The target is a ricin B lectin domain-containing protein from Actinomycetes.

Target sequence: MPAPQASKGASTITGSGGKCLAAGPVTLYGGTALQLYDCDGSASQNWSVASDGSLRSRGECMDVRDAGTVNGSQVQLFSCNTTPAQHWTYTSRRELVNPQSGRCLDADRLEIWDCTGGTDQKWTLPSP

Starting antibody Fv, numbered sequentially along each chain: VH: EVQLVESGGGLVQPGGSLRLSCAASGFSISDGSMSWVRQAPGKGLEWVATISGGGGSTYYLDSVKGRFTISRDSSKNTLYLQMNSLRAEDTAVYYCAPSGWSGFPYWGQGTLVTVSS VL: DIQMTQSPSSLSASVGDRVTITCKASQNIANLLAWYQQKPGKAPKTLIYLASKLATGVPSRFSGSGSGTDFTLTISSLQPEDFATYFCLQSLNLPSTFGQGTKVEIK

Folding the sequences together gives this model.
Amino acid sequence: MPAPQASKGASTITGSGGKCLAAGPVTLYGGTALQLYDCDGSASQNWSVASDGSLRSRGECMDVRDAGTVNGSQVQLFSCNTTPAQHWTYTSRRELVNPQSGRCLDADRLEIWDCTGGTDQKWTLPSP
Amino acid sequence: EVQLVESGGGLVQPGGSLRLSCAASGFSISDGSMSWVRQAPGKGLEWVATISGGGGSTYYLDSVKGRFTISRDSSKNTLYLQMNSLRAEDTAVYYCAPSGWSGFPYWGQGTLVTVSS
Amino acid sequence: DIQMTQSPSSLSASVGDRVTITCKASQNIANLLAWYQQKPGKAPKTLIYLASKLATGVPSRFSGSGSGTDFTLTISSLQPEDFATYFCLQSLNLPSTFGQGTKVEIK
Repeated sequence: MPAPQASKGASTITGSGGKCLAAGPVTLYGGTALQLYDCDGSASQNWSVASDGSLRSRGECMDVRDAGTVNGSQVQLFSCNTTPAQHWTYTSRRELVNPQSGRCLDADRLEIWDCTGGTDQKWTLPSP
Repeated sequence: EVQLVESGGGLVQPGGSLRLSCAASGFSISDGSMSWVRQAPGKGLEWVATISGGGGSTYYLDSVKGRFTISRDSSKNTLYLQMNSLRAEDTAVYYCAPSGWSGFPYWGQGTLVTVSS
Repeated sequence: DIQMTQSPSSLSASVGDRVTITCKASQNIANLLAWYQQKPGKAPKTLIYLASKLATGVPSRFSGSGSGTDFTLTISSLQPEDFATYFCLQSLNLPSTFGQGTKVEIK
């Protein structure tokens, strides 16, 4: 039996272990934590790729917390603000790179990190 | 429950040193940025220093740069401010807070530093 | 550095009054503005973050509005516990900078 699909076509960002990137709880930093969960088709796992280089879920933007540029800077959902902290480039190596930092989204702690080519830094985006 | 408790303030002569501590509970101080903010008696609020989450980059108000050092000890969940070469204008209540683009969501009670002959 | 100009510097009001306080940034800060309440001898308390979001436990009589450079804090019906000093803060860039404060006093 195939697993249930999202109700509105491919809208997920999938990463390590085939898990889906999901919006979690609001944190004390005013953003929403990101988590990797089994894909369940919920709105919390619904993403779109915008033409301005942002990745969006529930009207908010994937964001490097406080415009951090160093290894270990946390990645979250945050109010869209058009800054480079919310700009992402998807590479032919399946990396999500934040050009401001030159660093890759890493699934292990949902942070930016030096691009290693490892499986924890490989992502599949929703189709345009 | 988020709690922040500052300590280490007191009376010190100009040119002296103090080390402030901020014990945090209810969150990890390494998950994001932490800041010190001060308020001179009867005056407004002034940001002093920030240590970022992750790699721990540090940032300082120009007037304290080179004299103050922000640091943290994650194993004790404690933020520090080492204040050297203290001046009368450093007299203030010093608060610690997690910080970022959402501002300062929680504040400690503050610790008073008085720099006076 | 981004300068925050807060007005008025003080006001007198009665319980039940509608109070508005404004804050103007010297450059566009999007919605990266917060409002704080401070009572004498106490630490500041967050009221509003991201220009319009109410902090946990803050009464609904407080609201924030604005984006870009012009922001407003509104207290729809002033209560006795609301007599305090209010500060705005921009958090786009370091140094993070506060308005000078608005003291709300009993008339």

All structures and effects described here are computed predictions, and none has been measured in the laboratory.

## Step 1: Heavy-chain position 100

For this binder, heavy-chain G100K is predicted to hinder binding severely. In the starting design, our reference, Gly100 of CDR-H3 only grazes target Asp66. Lysine might seem a natural partner for that acid, yet the variant has no reliable bound pose. Perhaps the loop needs glycine's small size or flexibility.

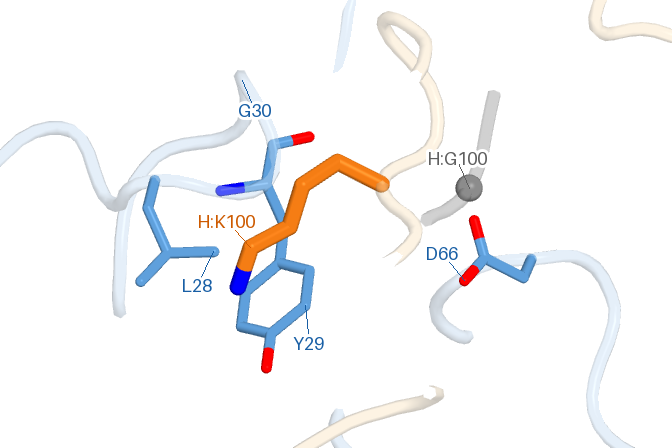
Heavy-chain G100K, overlaid on the reference pose near target Tyr29 and Asp66, with the old side chain gray, the new one orange and target residues blue. Only one of the repeated predictions is pictured each time, with dashes for its possible hydrogen bonds; the text counts only contacts that most of the models share.

## Step 2: Heavy-chain positions 54 and 100

Heavy-chain G54D/G100H is a large predicted loss for binding. Gly54, in CDR-H2, lightly touches target Asn71 and Gly72, but the variant cannot be placed with confidence. The replacements cannot be judged separately, although a second failure with a bulky residue at 100 fits a need for glycine there.

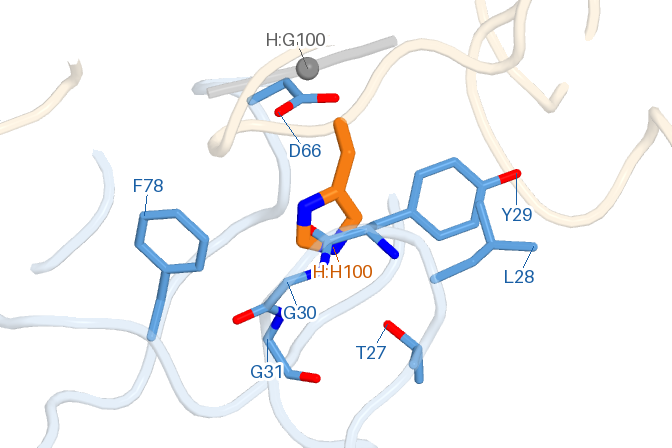
Heavy-chain G100H, overlaid on the reference pose near target Tyr29, Asp66 and Phe78.

## Step 3: Heavy-chain positions 54 and 105

Heavy-chain G54S/P105E seems to hurt predicted binding badly. In the reference, Pro105 of CDR-H3 rests against target Leu28; the variant has no dependable pose. Glutamate puts a charge at a nonpolar contact and removes proline's rigidity, a plausible cause, though Ser54 may contribute.

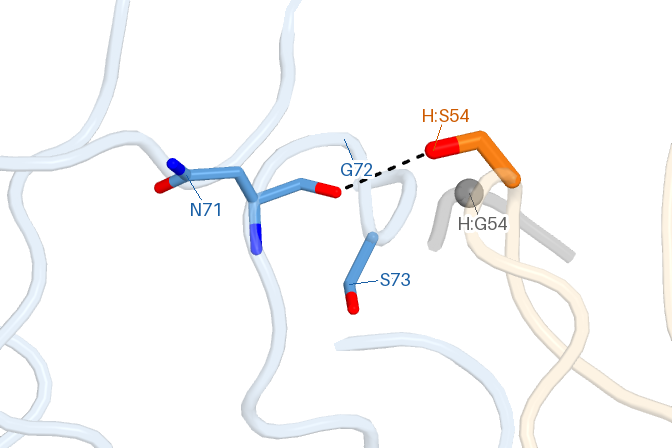
Heavy-chain G54S beside target Asn71, Gly72 and Ser73.

## Step 4: Heavy-chain position 27

For heavy-chain F27L, the predicted call is much worse. Phe27, in CDR-H1, also lies against target Leu28. Leucine keeps the hydrophobic character but gives up the broad ring, and no convincing complex forms in the model. Hydrophobicity alone appears insufficient.

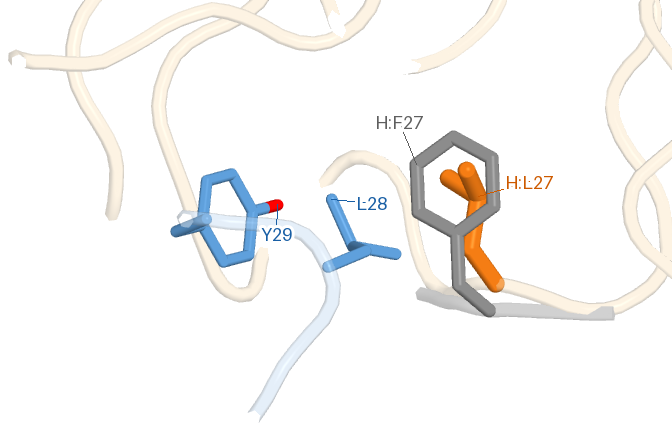
Heavy-chain F27L, overlaid on the reference pose near target Leu28 and Tyr29.

## Step 5: Heavy-chain position 27

What heavy-chain F27Y does is sharply reduce predicted binding. Tyrosine keeps the ring that meets target Leu28 and adds only a hydroxyl, yet the pose again becomes uncertain. Together with step 4, this suggests a site sensitive to both shape and polarity.

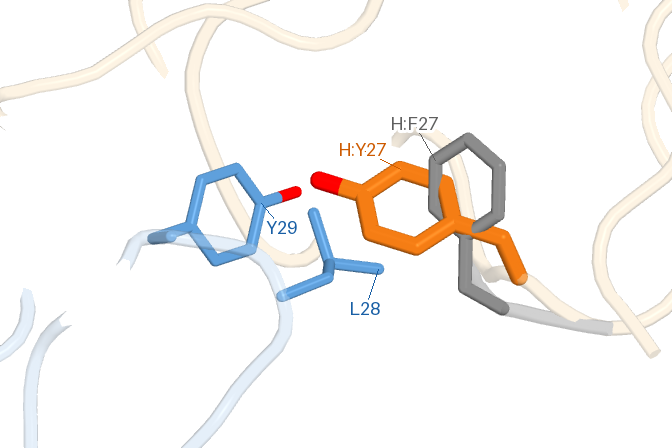
Heavy-chain F27Y, overlaid on the reference pose near target Leu28 and Tyr29.

## Step 6: Heavy-chain position 101

The heavy-chain W101K variant, set against the reference, is predicted to be a far weaker binder. Trp101, in CDR-H3, makes a backbone hydrogen bond with target Asp66 and nestles against Asp66, Ala67, Phe78, Asn81, Thr83 and Ala85. With lysine there is no trustworthy pose, possibly because a slender chain cannot replace a flat surface.

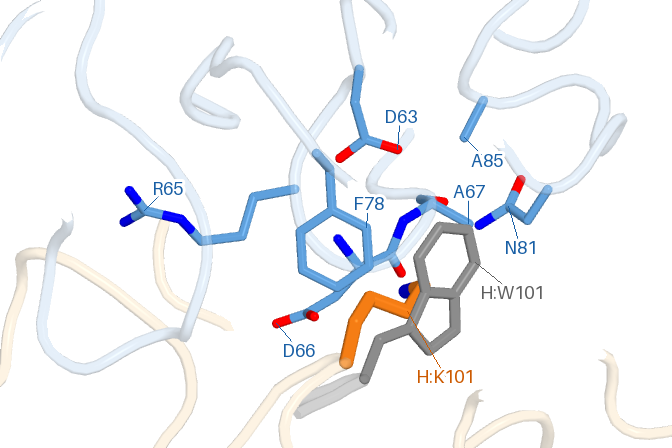
Heavy-chain W101K, overlaid on the reference pose near target Asp66, Ala67, Phe78 and Asn81.

## Step 7: Heavy-chain position 33

For this binder, heavy-chain S33Y hinders predicted binding greatly. Ser33, in CDR-H1, just brushes target Tyr29 and Asp66, and the tyrosine variant finds no settled placement. A light contact need not mean there is room for a ring.

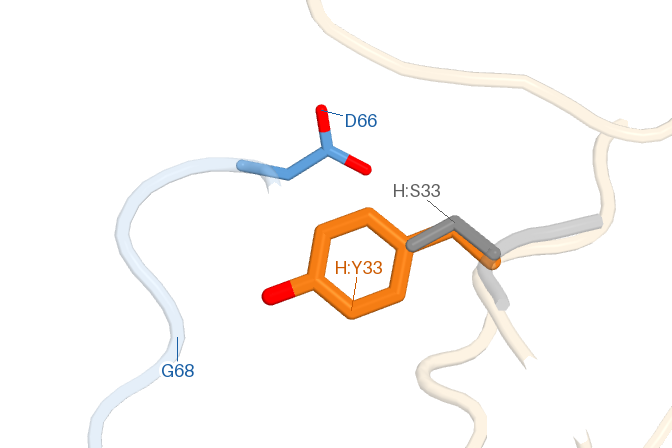
Heavy-chain S33Y beside target Asp66 and Gly68.

## Step 8: Position 32 of both chains

Heavy-chain G32L with light-chain L32F is a major predicted loss for binding. Heavy-chain Gly32 makes a backbone hydrogen bond with target Tyr29, while light-chain Leu32 leans on target Phe78. Enlarging both leaves no credible pose. Crowding is plausible at either site.

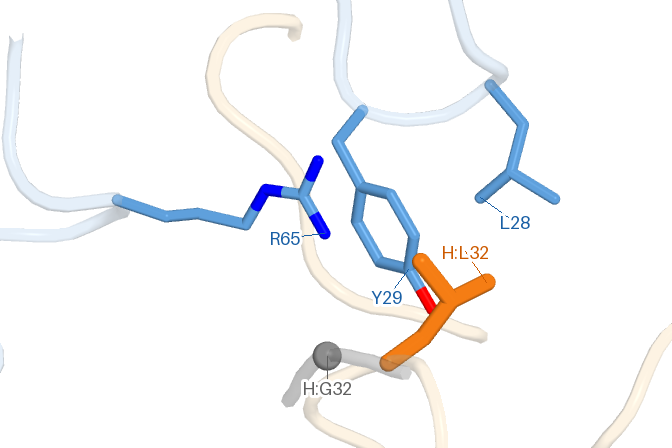
Heavy-chain G32L, overlaid on the reference pose near target Leu28, Tyr29 and Arg65.

## Step 9: Heavy-chain position 54 and light-chain position 30

Heavy-chain G54Q with light-chain A30H seems to help predicted binding. Gln54 skims target Val70, Gly72, Ser73 and Gln74, a longer stretch than glycine reached. In CDR-L1, Ala30 had no stable contact, whereas His30 hydrogen-bonds to the backbone of target Asn81 and sits against Asn81 and Thr83. Either replacement could be responsible, and both enter the reference.

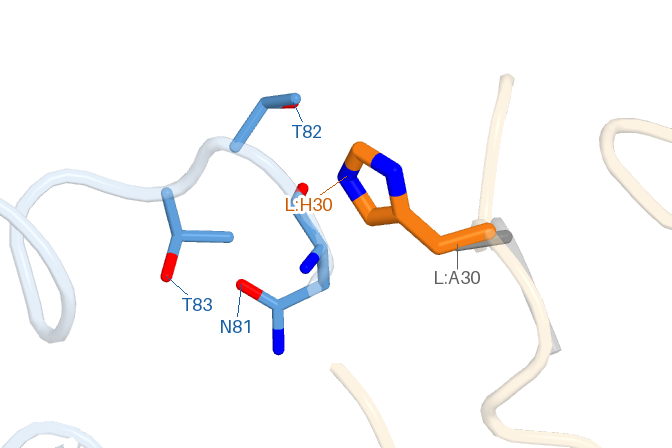
Light-chain A30H beside target Asn81, Thr82 and Thr83.

## Step 10: Heavy-chain positions 28 and 54

For heavy-chain S28T/Q54G, the predicted call is worse. Thr28, in CDR-H1, grazes target Tyr29 just as serine did, while restoring Gly54 removes the light contacts around target Gly72. This hints that glutamine's reach is useful, though threonine may carry a cost. The reference keeps Ser28 and Gln54.

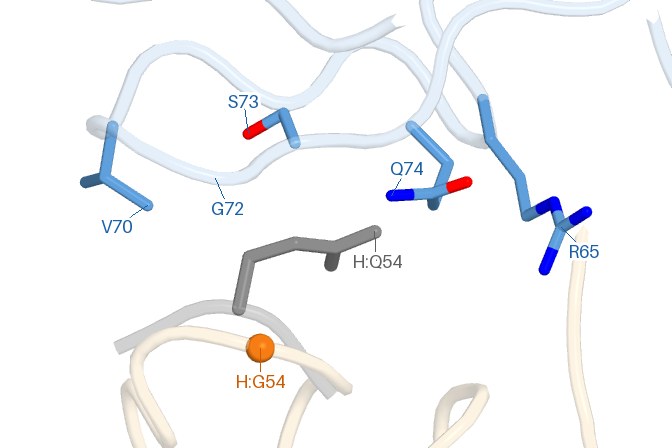
Heavy-chain Q54G near target Val70, Gly72, Ser73 and Gln74.

## Step 11: Heavy-chain position 101

What heavy-chain W101R does is boost predicted binding. Arginine retains the backbone hydrogen bond with target Asp66 and the packing against Asp66 and Phe78. It gives up Ala67 and Ala85 but hydrogen-bonds to Thr83, and neighboring heavy-chain Ser102 now meets Phe78.

Unlike lysine, arginine ends in a flat group with versatile hydrogen bonding, which may let it stand in for tryptophan. Note, however, that lysine was tried on a different reference. Arg101 is carried forward.

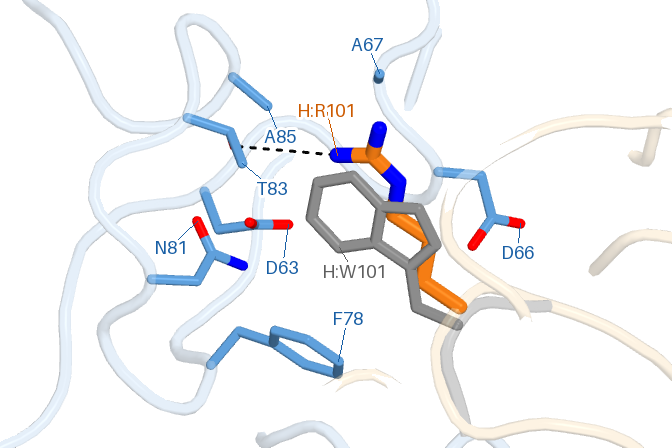
Heavy-chain W101R among target Asp66, Ala67, Phe78, Thr83 and Ala85.

## Step 12: Light-chain position 30

The light-chain H30A variant, set against the reference, is predicted to be a stronger binder. Alanine still touches target Asn81 but loses histidine's hydrogen bond and its contact with Thr83; heavy-chain Ser102 also loses Phe78. The contacts do not explain this gain. Histidine appears unnecessary once Arg101 is present, and the reference returns to Ala30.

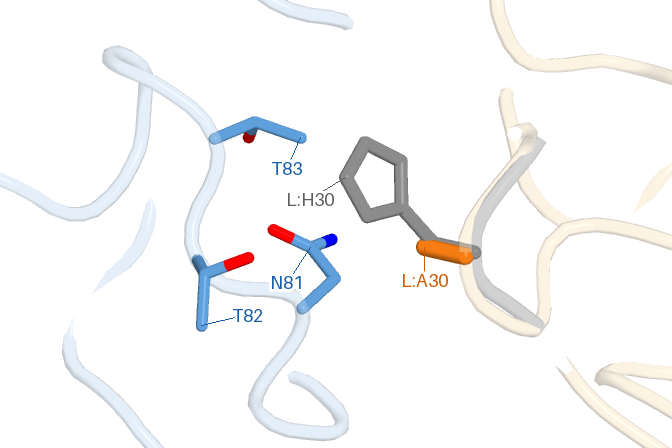
Light-chain H30A beside target Asn81, Thr82 and Thr83.

## Step 13: Heavy-chain position 32

For this binder, heavy-chain G32N is expected to hinder binding severely. Asparagine presses against target Tyr29, but glycine's backbone hydrogen bond is gone. Elsewhere in the heavy chain, Tyr106 takes over from Pro105 at target Leu28, and Gln54 gains contact with target Ser73. A side chain here probably disturbs the close backbone approach, which would also fit step 8.

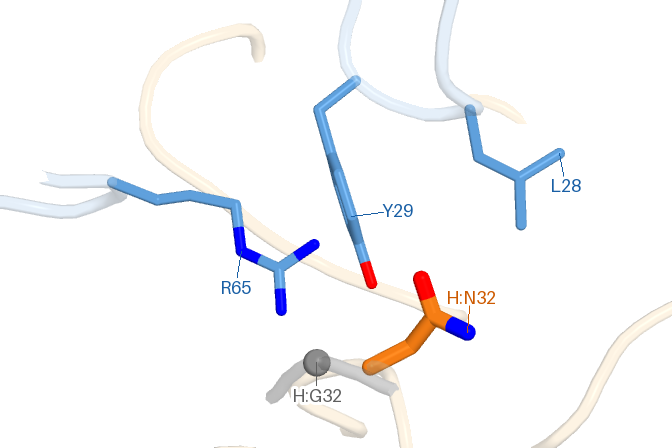
Heavy-chain G32N near target Leu28, Tyr29 and Arg65.

## Step 14: Heavy-chain position 27

Heavy-chain F27E is a predicted loss for binding. Glutamate hardly reaches target Leu28, and heavy-chain Pro105 loses its hold on that residue too. A carboxylate is a poor partner for leucine. The milder penalty than in steps 4 and 5 may reflect the changed reference, so it does not rank glutamate above leucine or tyrosine.

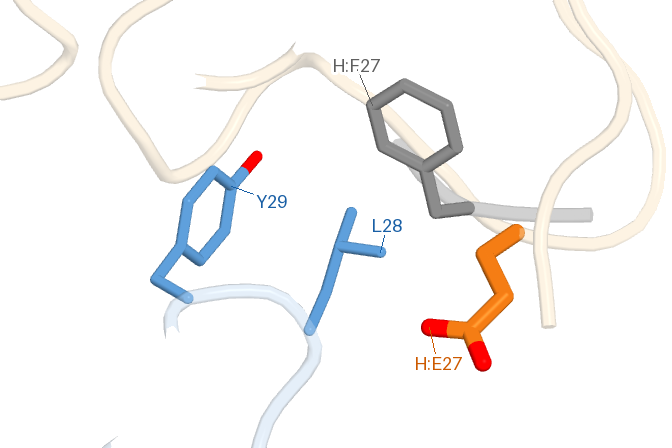
Heavy-chain F27E near target Leu28 and Tyr29.

## Step 15: Light-chain position 50

Light-chain L50F seems to hurt predicted binding badly. Leu50, in CDR-L2, lies against target Phe78. Phenylalanine keeps that contact and adds Ser79, while heavy-chain Gln54 picks up target Ser73. The added contacts do not account for the loss, though the larger ring may fit awkwardly. Leu50 stays.

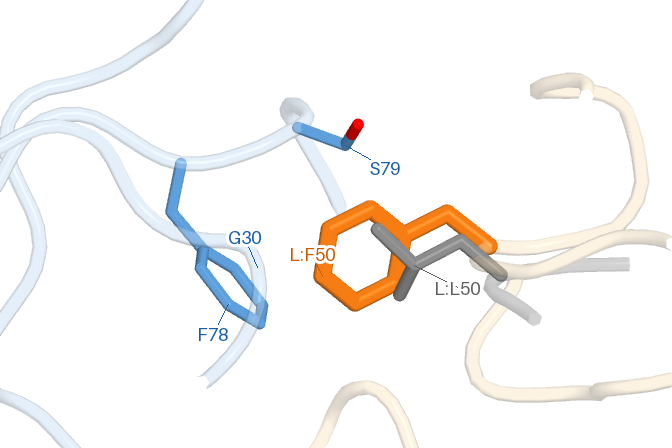
Light-chain L50F near target Gly30, Phe78 and Ser79.

## The resulting design

The best design is the reference from step 12, which differs from the start by heavy-chain G54Q/W101R. It has a confidently modelled interface and is predicted to bind far better than the start.

Final sequence: VH: EVQLVESGGGLVQPGGSLRLSCAASGFSISDGSMSWVRQAPGKGLEWVATISGQGGSTYYLDSVKGRFTISRDSSKNTLYLQMNSLRAEDTAVYYCAPSGRSGFPYWGQGTLVTVSS VL: DIQMTQSPSSLSASVGDRVTITCKASQNIANLLAWYQQKPGKAPKTLIYLASKLATGVPSRFSGSGSGTDFTLTISSLQPEDFATYFCLQSLNLPSTFGQGTKVEIK

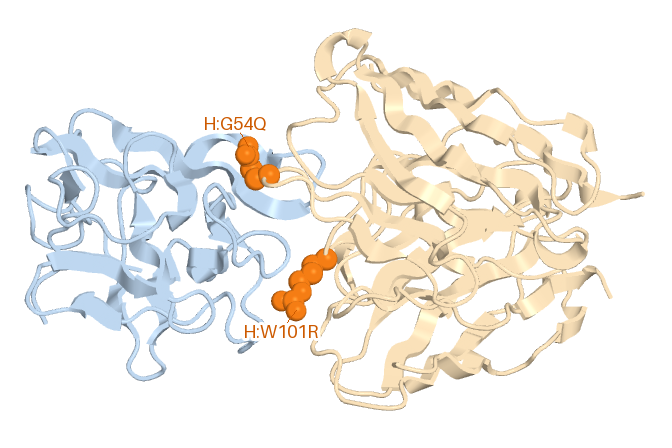
The final complex, with the target pale blue, the binder pale orange and side chains that differ from the start as orange spheres.

## What this target wants

The predictions favor close nonpolar packing around two target residues. Leu28 is held by heavy-chain Phe27, Pro98 and Pro105, with phenylalanine preferred over every alternative tried at 27. Phe78 is met by light-chain Leu32 and Leu50 and by heavy-chain 101, where arginine does best, also engaging target Asp66 and Thr83.

Polar contacts complete the modelled interface. Heavy-chain Asp31 hydrogen-bonds with target Arg65, and heavy-chain Gly32 and Ser102 with target Tyr29, all involving backbone atoms. Light-chain Asn31 hydrogen-bonds to target Ser79, and light-chain Lys53 forms a salt bridge with target Glu60. Of these, only Gly32 was varied. Glutamine at heavy-chain 54, beside target Gly72, appears useful, though it was never changed alone, and alanine is favored over histidine at light-chain 30.

The predictions argue against added bulk at heavy-chain 32, 33 and 100, lysine at heavy-chain 101, acids facing target Leu28, and phenylalanine at light-chain 50. They reward a good fit more consistently than extra contact.